Interviewer: A lone histidine sits among lysines and glutamates on a largely helical patch of our target, 4a-hydroxytetrahydrobiopterin dehydratase from Flavobacteriales.

The target sequence is: MNTHGLNKSLKNLKYNWKIIDNKIQIKVEFKDFVTAFEFMQEISKECIRINHHPNWTNSYNKLKISLFTHDLQKITDLDFKLAKIIDHKLSEYKI

The starting antibody Fv is: VH: QVQLVQSGPEVKKPGASVKVSCKASGYTFTDYDISWVRQAPGQGLEWLGWINPNSGNTNYAQKFQGRVTMTTDTSTSTASMELRSLRSDDTAVYYCARLLMRYKDDDGYYSRGELGPWGQGTLVTVSS VL: DIQMTQSPVSLSASVGDRVTITCRASQSVDGNLNWYQQKPGRAPKLLIYYAFLLKTGGPSRFSGRGSETEFSLTISSLQPEDFATYYCQQDESYPFTFGQGTKLEIK

Structure prediction before any mutation:
Amino acid sequence: MNTHGLNKSLKNLKYNWKIIDNKIQIKVEFKDFVTAFEFMQEISKECIRINHHPNWTNSYNKLKISLFTHDLQKITDLDFKLAKIIDHKLSEYKI
Amino acid sequence: QVQLVQSGPEVKKPGASVKVSCKASGYTFTDYDISWVRQAPGQGLEWLGWINPNSGNTNYAQKFQGRVTMTTDTSTSTASMELRSLRSDDTAVYYCARLLMRYKDDDGYYSRGELGPWGQGTLVTVSS
Amino acid sequence: DIQMTQSPVSLSASVGDRVTITCRASQSVDGNLNWYQQKPGRAPKLLIYYAFLLKTGGPSRFSGRGSETEFSLTISSLQPEDFATYYCQQDESYPFTFGQGTKLEIK
């Protein structure tokens, strides 16, 4: 996937996803820890279902999510599929 | 907790207009669009349109274009829907609902899907 | 306008049954398909959006499948509180349109 294809796929996402260190990444701030953890639990169900998992860091109400296809050492359509799921789930929350 | 509370039932004659209000609480009113959906007795659901409380932008279903006006008052967190030139087949329960937010491109915002909660509904009866 | 057709219009089932309701769009809606539950005298409630995403807090026995024009809602083990009318809705293009509803009766 060339730079133009990556940028086009990013524009199809609702929230502020960026390409950082050859990964697609978003930083999200929730109301509190309970809400951030609930969101992670909801996303984990989808990660299991599609067998694709993020690298993420949670500190209290803050969540950083990085998506990358390790087996192929690049960003793939599967990363954007999970990003789209994350985008849809985020629309349930004030962030 | 998010809550939408609608104005009370209305009885109108054909040719009149009705205005239904929807007061929002428990969230930042301007963050989400407000949708209006109706349900005639014993019938399914029919979408009328939505309004963006921040910009005032609207999208009306073509069927109601020219007869419906949606407005918001951000100082009171209230959305309103006015339906004009009423006829008997406008008899329905009218609901407001908060939409899930979706953006289609850089030039505009498009909201999709009724997140809820929905308002409790307002019965509008149009009869002679 | 995109026509949404649900099947069946009504059905009866026993507690514990697996129930599937289908929804067909007259043209592709991609994955932009929502499912609502409505009990008598109550406002509809969002169950599933984007074809398969369960609304947070919703019961895990509900699941959605499909894409493009053919979608289904499945209840894996029917409970007494699932007596309701279920509506699908497309939100791919304006106007947003609903299916005619499926009334589920528990026996």
């Amino acid at each position: 996937m060339n730079t133009h294809g990556l940028n086009k796929s990013l524009k199809n996402l609702k929230y502020n996803w960026k390409i950082i260190d050859n990964k697609i990444q978003i930083k999200v701030e929730f109301k509190d820890f309970v809400t951030a953890f609930e969101f992670m639990q909801e996303i984990s169900k989808e990660c299991i279902r599609i067998n694709h998992h993020p690298n993420w860091t949670n500190s209290y109400n803050k969540l950083k999510i990085s998506l990358f296809t390790h087996d192929l050492q690049k960003i793939t359509d599967l990363d954007f599929k999970l990003a789209k799921i994350i985008d849809h789930k985020l629309s349930e929350y004030k962030i | 907790q998010v809550q939408l509370v609608q104005s009370g039932p209305e009885v109108k004659k054909p040719g009149a207009s009705v205005k239904v209000s929807c007061k929002a609480s428990g969230y930042t009113f301007t963050d989400y669009d407000i949708s209006w959906v109706r349900q005639a007795p014993g019938q399914g659901l029919e979408w009328l349109g939505w309004i963006n409380p921040n910009s005032g932008n609207t999208n009306y279903a073509q069927k109601f274009q020219g007869r419906v006006t949606m407005t918001t008052d951000t100082s009171t967190s209230t959305a309103s829907m006015e339906l004009r030139s009423l006829r008997s087949d406008d008899t329905a329960v009218y609901y407001c609902a908060r939409l899930l937010m979706r953006y289609k491109d850089d030039d505009g915002y498009y909201s999709r899907g009724e997140l809820g909660p929905w308002g409790q509904g307002t019965l509008v009866t149009v009869s002679s | 306008d995109i026509q949404m057709t649900q099947s069946p219009v009504s059905l009866s089932a026993s507690v514990g049954d697996r129930v599937t309701i289908t929804c067909r769009a007259s043209q592709s809606v991609d994955g932009n398909l929502n499912w609502y539950q409505q009990k008598p005298g109550r406002a509809p409630k969002l169950l599933i959006y984007y074809a398969f995403l369960l609304k947070t807090g919703g019961p895990s026995r509900f699941s959605g499948r499909g894409s493009e024009t053919e979608f289904s809602l499945t209840i894996s083990s029917l409970q007494p509180e699932d007596f309701a009318t279920y509506y699908c809705q497309q939100d791919e293009s304006y106007p947003f349109t609903f299916g005619q509803g499926t009334k589920l009766e528990i026996k």

How do they meet?

Designer: Every structure and binding effect here is computed, with nothing measured. Numbering runs sequentially along each chain. That histidine, target His88, lies against light-chain Tyr49, Tyr50 and Leu53. Light-chain Thr56 hydrogen-bonds to target Lys89, Glu92 and Tyr93, while the heavy-chain CDR-H3 loop reaches target Lys14.

Interviewer: What happens with heavy-chain Y32R+L115Y and light-chain F52Q+T56S?

Designer: The variant scores far below the start, our first baseline. No reliable pose emerges to explain why. Light-chain Phe52 originally covers target Arg49 and Ile85, and glutamine may replace that ring poorly, but the substitutions cannot be separated.

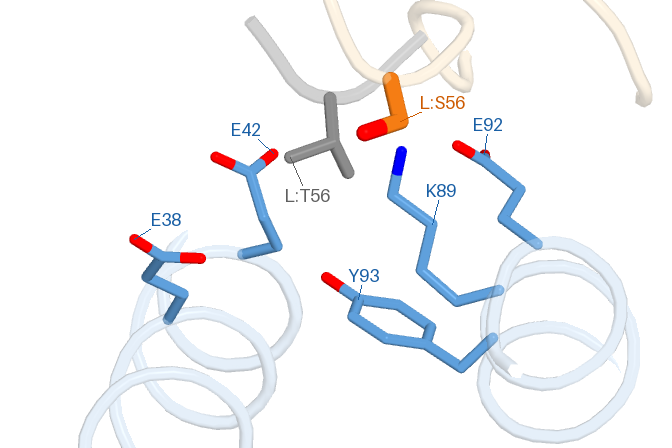
Light-chain T56S is shown near target Lys89, Glu92 and Tyr93, with the old side chain gray, the new one orange and target residues blue. The close-ups each come from a single predicted structure, whose polar contacts are dashed; the text follows the consensus of the predictions, so the two can differ.

Interviewer: And heavy-chain M101F+L115P with light-chain L53V+T56L?

Designer: They are predicted to impair binding severely, leaving the pose uncertain. Leucine lacks the hydrogen-bonding hydroxyl of light-chain Thr56, valine shortens the reach toward target Glu46 and His88, and proline might distort CDR-H3.

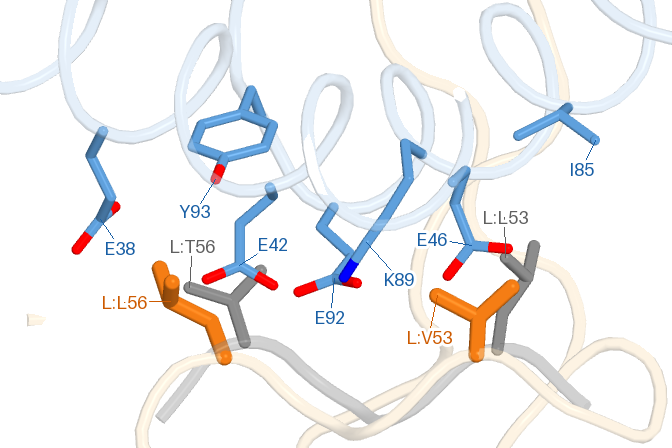
Light-chain L53V+T56L is overlaid on the baseline pose near target Glu46, Lys89 and Glu92.

Interviewer: What about heavy-chain G116W with light-chain G31E?

Designer: This variant is predicted to bind more tightly and becomes the baseline. Neither position contacts the target consistently, before or after, so the effect seems indirect. Heavy-chain Met101 now meets target His88, and heavy-chain Glu114 hydrogen-bonds to target Ser91. Some contacts disappear, including the salt bridge from heavy-chain Asp31 to target Lys94.

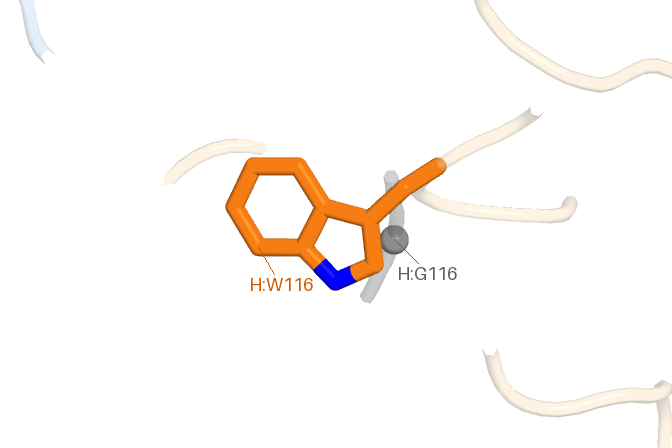
Heavy-chain G116W is shown, with no target residue near enough to draw.

Interviewer: How does heavy-chain Y103L with light-chain Y49L+Y50K+F52P fare?

Designer: It scores far below the baseline and cannot be placed reliably. It strips away aromatic rings that rest against target Lys14, Arg49 and the His88 helix. Losing those broad surfaces, while putting lysine near target Lys84, is a plausible cause.

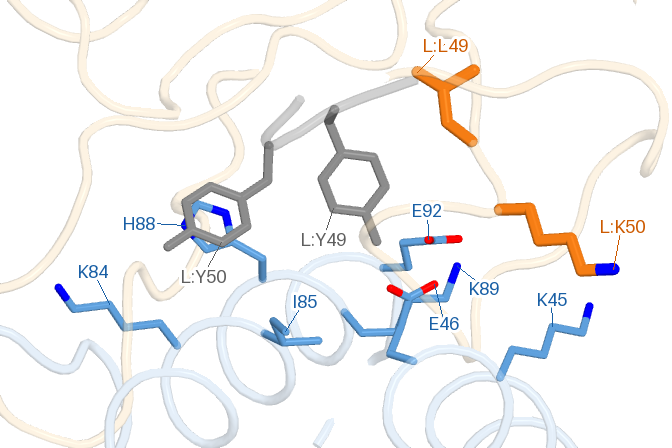
Light-chain Y49L+Y50K is overlaid on the baseline pose near target Lys84, His88 and Glu92.

Interviewer: And heavy-chain Y32N with light-chain Y50F+F52H+L54Q?

Designer: These are predicted to improve binding, and all carry forward. Light-chain Phe50 keeps tyrosine's contacts with target Lys84 and His88 and adds Ile85, which suits a nonpolar ring. Light-chain His52 gives up target Ile85 but stays against Arg49, adding a hydrogen bond. Light-chain Gln54 retains the backbone bond to target Lys89, while heavy-chain Asn32 loses only glancing contacts. No single substitution can take the credit.

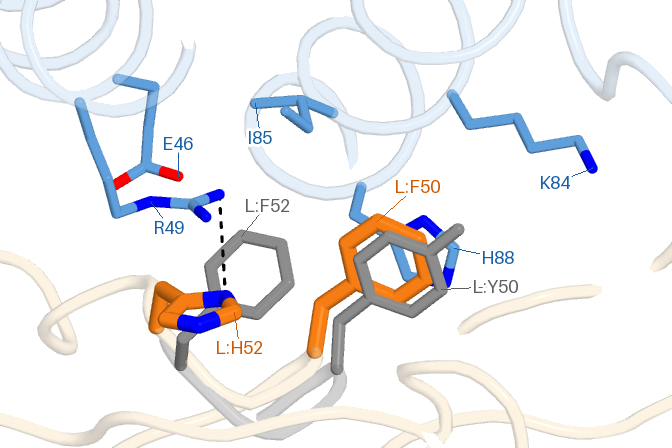
Light-chain Y50F+F52H is shown with target Arg49, Lys84, Ile85 and His88.

Interviewer: What does light-chain H52K+K55R do?

Designer: It is predicted to diminish binding. Lysine replaces the hydrogen bond to target Arg49 with a nearby positive charge, probably causing repulsion. Light-chain Lys55 forms a salt bridge with target Glu92, whereas arginine only grazes it.

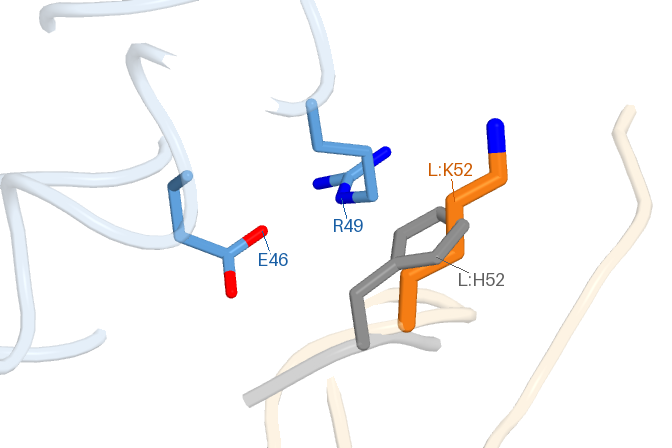
Light-chain H52K is shown beside target Glu46 and Arg49.

Interviewer: How about heavy-chain D106R with light-chain N32R+F50W+L53F?

Designer: The variant scores far below the baseline, without a dependable pose. Heavy-chain Asp106 pairs with target Lys11 in the baseline, so reversing its charge may create repulsion. The larger rings might also crowd target His88.

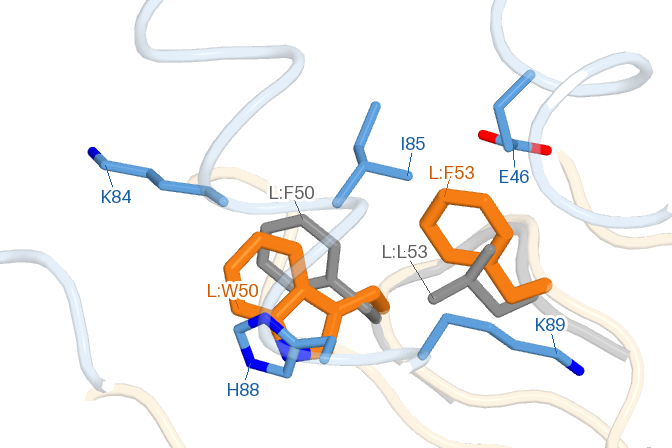
Light-chain F50W+L53F is overlaid on the baseline pose near target Ile85, His88 and Lys89.

Interviewer: And light-chain Y49T+L53F?

Designer: It is predicted to bind much more weakly, and its placement is unresolved. Threonine is probably too short to replace a tyrosine that spans target His88, Lys89 and Glu92 and hydrogen-bonds to the last. Phenylalanine may also fit poorly in leucine's space beside target Glu46.

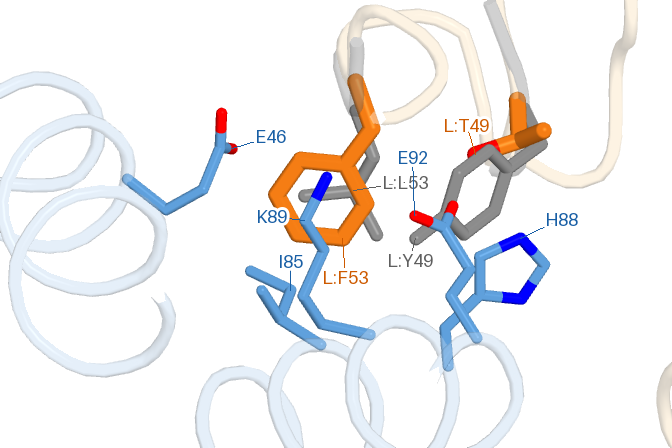
Light-chain Y49T+L53F is shown with target Glu46, His88, Lys89 and Glu92.

Interviewer: What comes of heavy-chain L100W with light-chain H52D+K55D+T56A?

Designer: That combination scores far below the baseline. With no trustworthy structure, I can only suggest causes: light-chain Asp55 puts an acid where lysine pairs with target Glu92, alanine removes a hydroxyl, and tryptophan adds bulk near target Lys14.

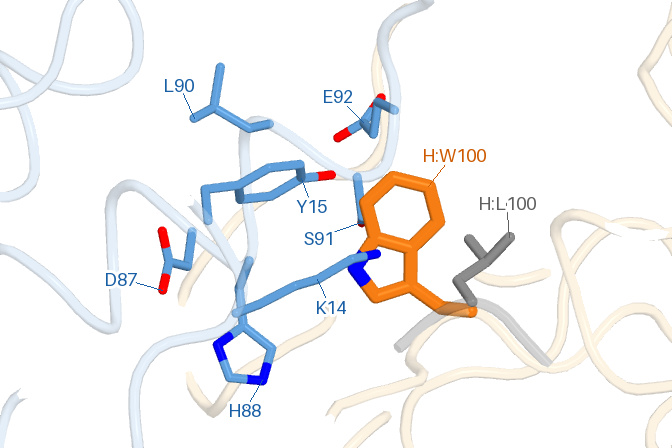
Heavy-chain L100W is overlaid on the baseline pose near target Lys14, His88 and Ser91.

Interviewer: And light-chain L53E+K55Y?

Designer: The pair is predicted to diminish binding sharply, and no clear pose results. Glutamate replaces a leucine nestled against target Glu46, His88 and Lys89, potentially setting acid against acid. Tyrosine cannot preserve the salt bridge to target Glu92.

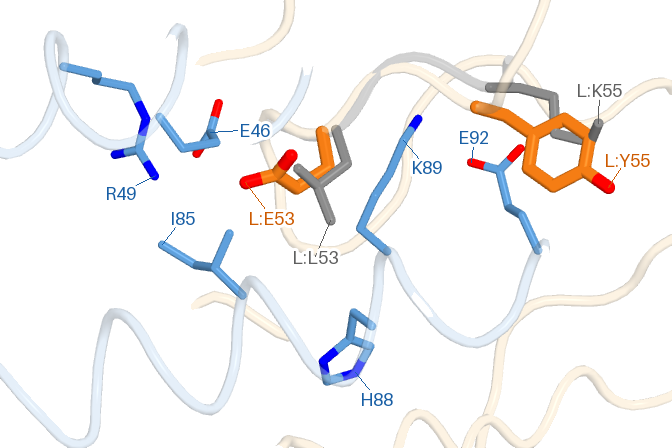
Light-chain L53E+K55Y is overlaid on the baseline pose near target Glu46, His88 and Glu92.

Interviewer: What about heavy-chain G26E with light-chain T56V?

Designer: It scores about level with the baseline, which stays. Heavy-chain position 26 remains off the interface. Valine loses threonine's side-chain hydrogen bonds to target Lys89 and Glu92, but keeps the backbone bond and rests against target Glu42 and Glu92. Light-chain Lys55 loses its salt bridge, while light-chain Tyr49 gains a hydrogen bond to target Lys89. Apparently neither the hydroxyl nor that bridge is indispensable.

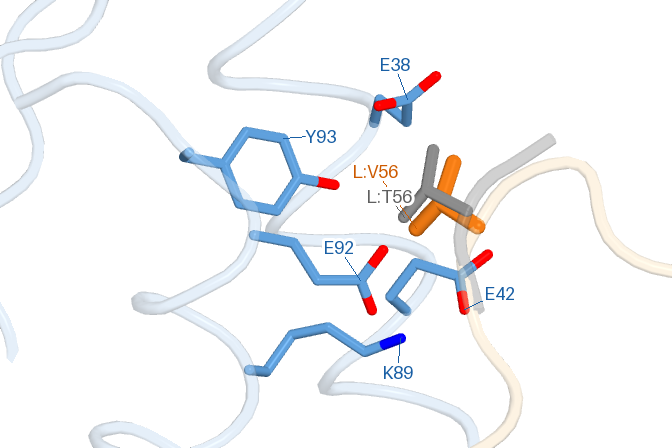
Light-chain T56V is shown with target Glu42, Lys89 and Glu92.

Interviewer: How does heavy-chain L100S+E114A do?

Designer: It is predicted to boost binding greatly and becomes the baseline. Leucine's backbone bond to target Lys14 and glutamate's hydrogen bond to target Ser91 both vanish, and the replacements make little contact. However, heavy-chain Met101 gains contact with target Ser91, heavy-chain Arg102 makes a backbone bond to target Lys14, and heavy-chain Trp116 reaches target Glu92. Smaller side chains may let the loop settle more favorably.

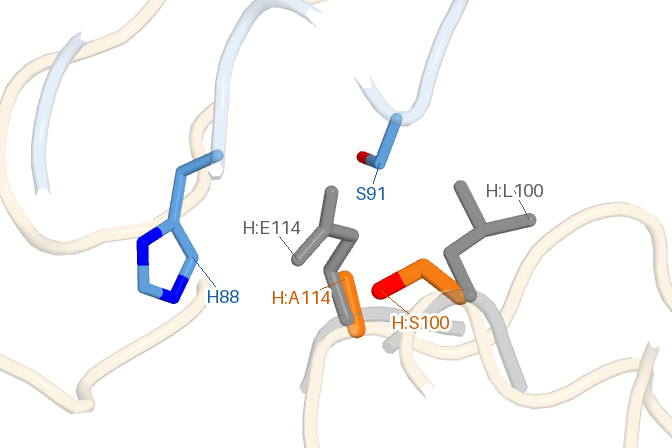
Heavy-chain L100S+E114A is shown near target His88 and Ser91.

Interviewer: And heavy-chain D106S with light-chain F50W?

Designer: This scores far below the new baseline. Tryptophan keeps phenylalanine's contacts and even hydrogen-bonds to target His88, but serine loses the salt bridge to target Lys11. That loss may dominate, although a cost from the larger ring cannot be excluded.

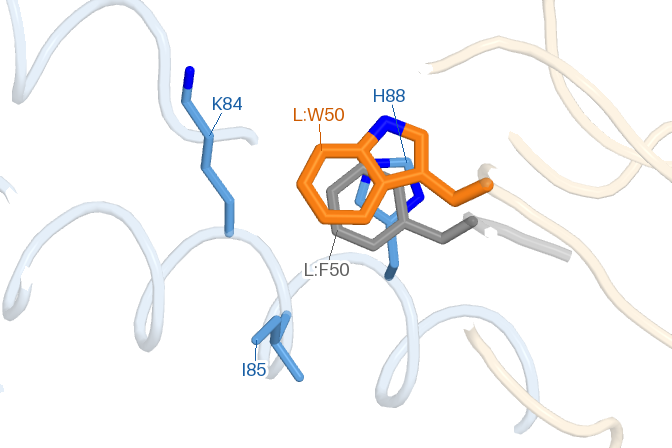
Light-chain F50W is shown with target Lys84, Ile85 and His88.

Interviewer: What follows from heavy-chain M101N with light-chain H52E?

Designer: The variant is predicted to bind far more weakly, although glutamate turns histidine's hydrogen bond with target Arg49 into a salt bridge. Methionine spans target Lys14, Asp87, His88 and Ser91, whereas the shorter, polar asparagine holds only Lys14. Heavy-chain Arg102 also loses its backbone bond. I suspect these losses outweigh the new charge pair.

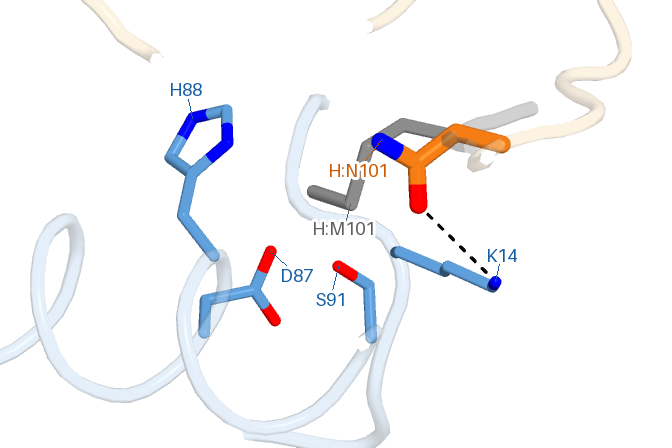
Heavy-chain M101N is shown with target Lys14, Asp87, His88 and Ser91.

Interviewer: And heavy-chain S100L+R102I?

Designer: It is predicted to impair binding greatly. The local contacts do not explain this, since leucine brushes target Ser91 as serine does, and isoleucine keeps the backbone bond to target Lys14. Heavy-chain Trp116 does leave target Glu92, suggesting a shifted loop.

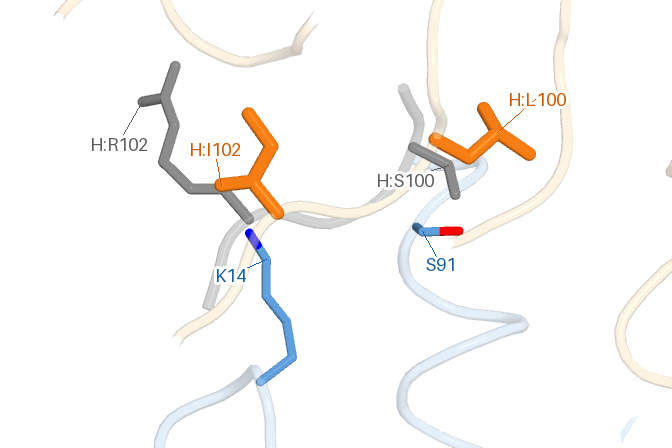
Heavy-chain S100L+R102I is shown near target Lys14 and Ser91.

Interviewer: Which design comes out best overall?

Designer: The one carrying heavy-chain Y32N+L100S+E114A+G116W and light-chain G31E+Y50F+F52H+L54Q. It scores far above the start, with a confidently modelled interface.

Its sequence is: VH: QVQLVQSGPEVKKPGASVKVSCKASGYTFTDNDISWVRQAPGQGLEWLGWINPNSGNTNYAQKFQGRVTMTTDTSTSTASMELRSLRSDDTAVYYCARLSMRYKDDDGYYSRGALWPWGQGTLVTVSS VL: DIQMTQSPVSLSASVGDRVTITCRASQSVDENLNWYQQKPGRAPKLLIYFAHLQKTGGPSRFSGRGSETEFSLTISSLQPEDFATYYCQQDESYPFTFGQGTKLEIK

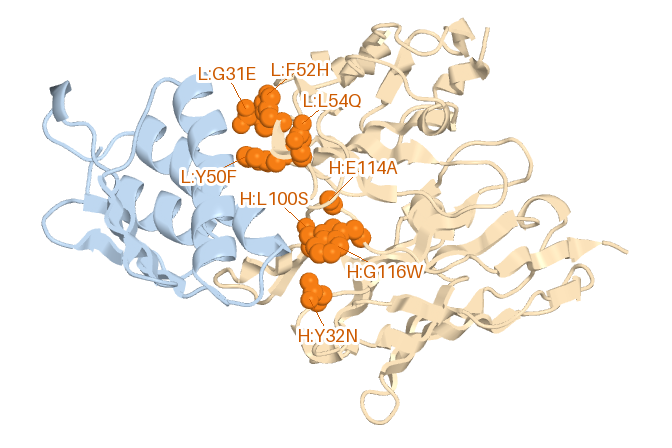
The whole final complex shows the target in pale blue and the binder in pale orange, with side chains that differ from the start as orange spheres.

Interviewer: So what does this target want from a binder?

Designer: The predictions favor covering the His88 helix with light-chain Tyr49, Phe50 and Leu53, and meeting target Arg49 with a polar ring, light-chain His52. Light-chain positions 54 and 56 supply backbone hydrogen bonds, and the latter tolerates threonine or valine. On the heavy chain, they favor long, nonpolar Met101, aromatic Tyr103 against target Lys14, acidic Asp106 opposite target Lys11, and Trp116 against target Glu92, with small residues at 100 and 114.

They disfavor stripping the aromatic cover, shortening heavy-chain Met101, or placing like charges near target Lys11, Glu46, Arg49 or Glu92. Because the substitutions come in groups, each preference remains an inference, and an added hydrogen bond or salt bridge does not guarantee tighter predicted binding.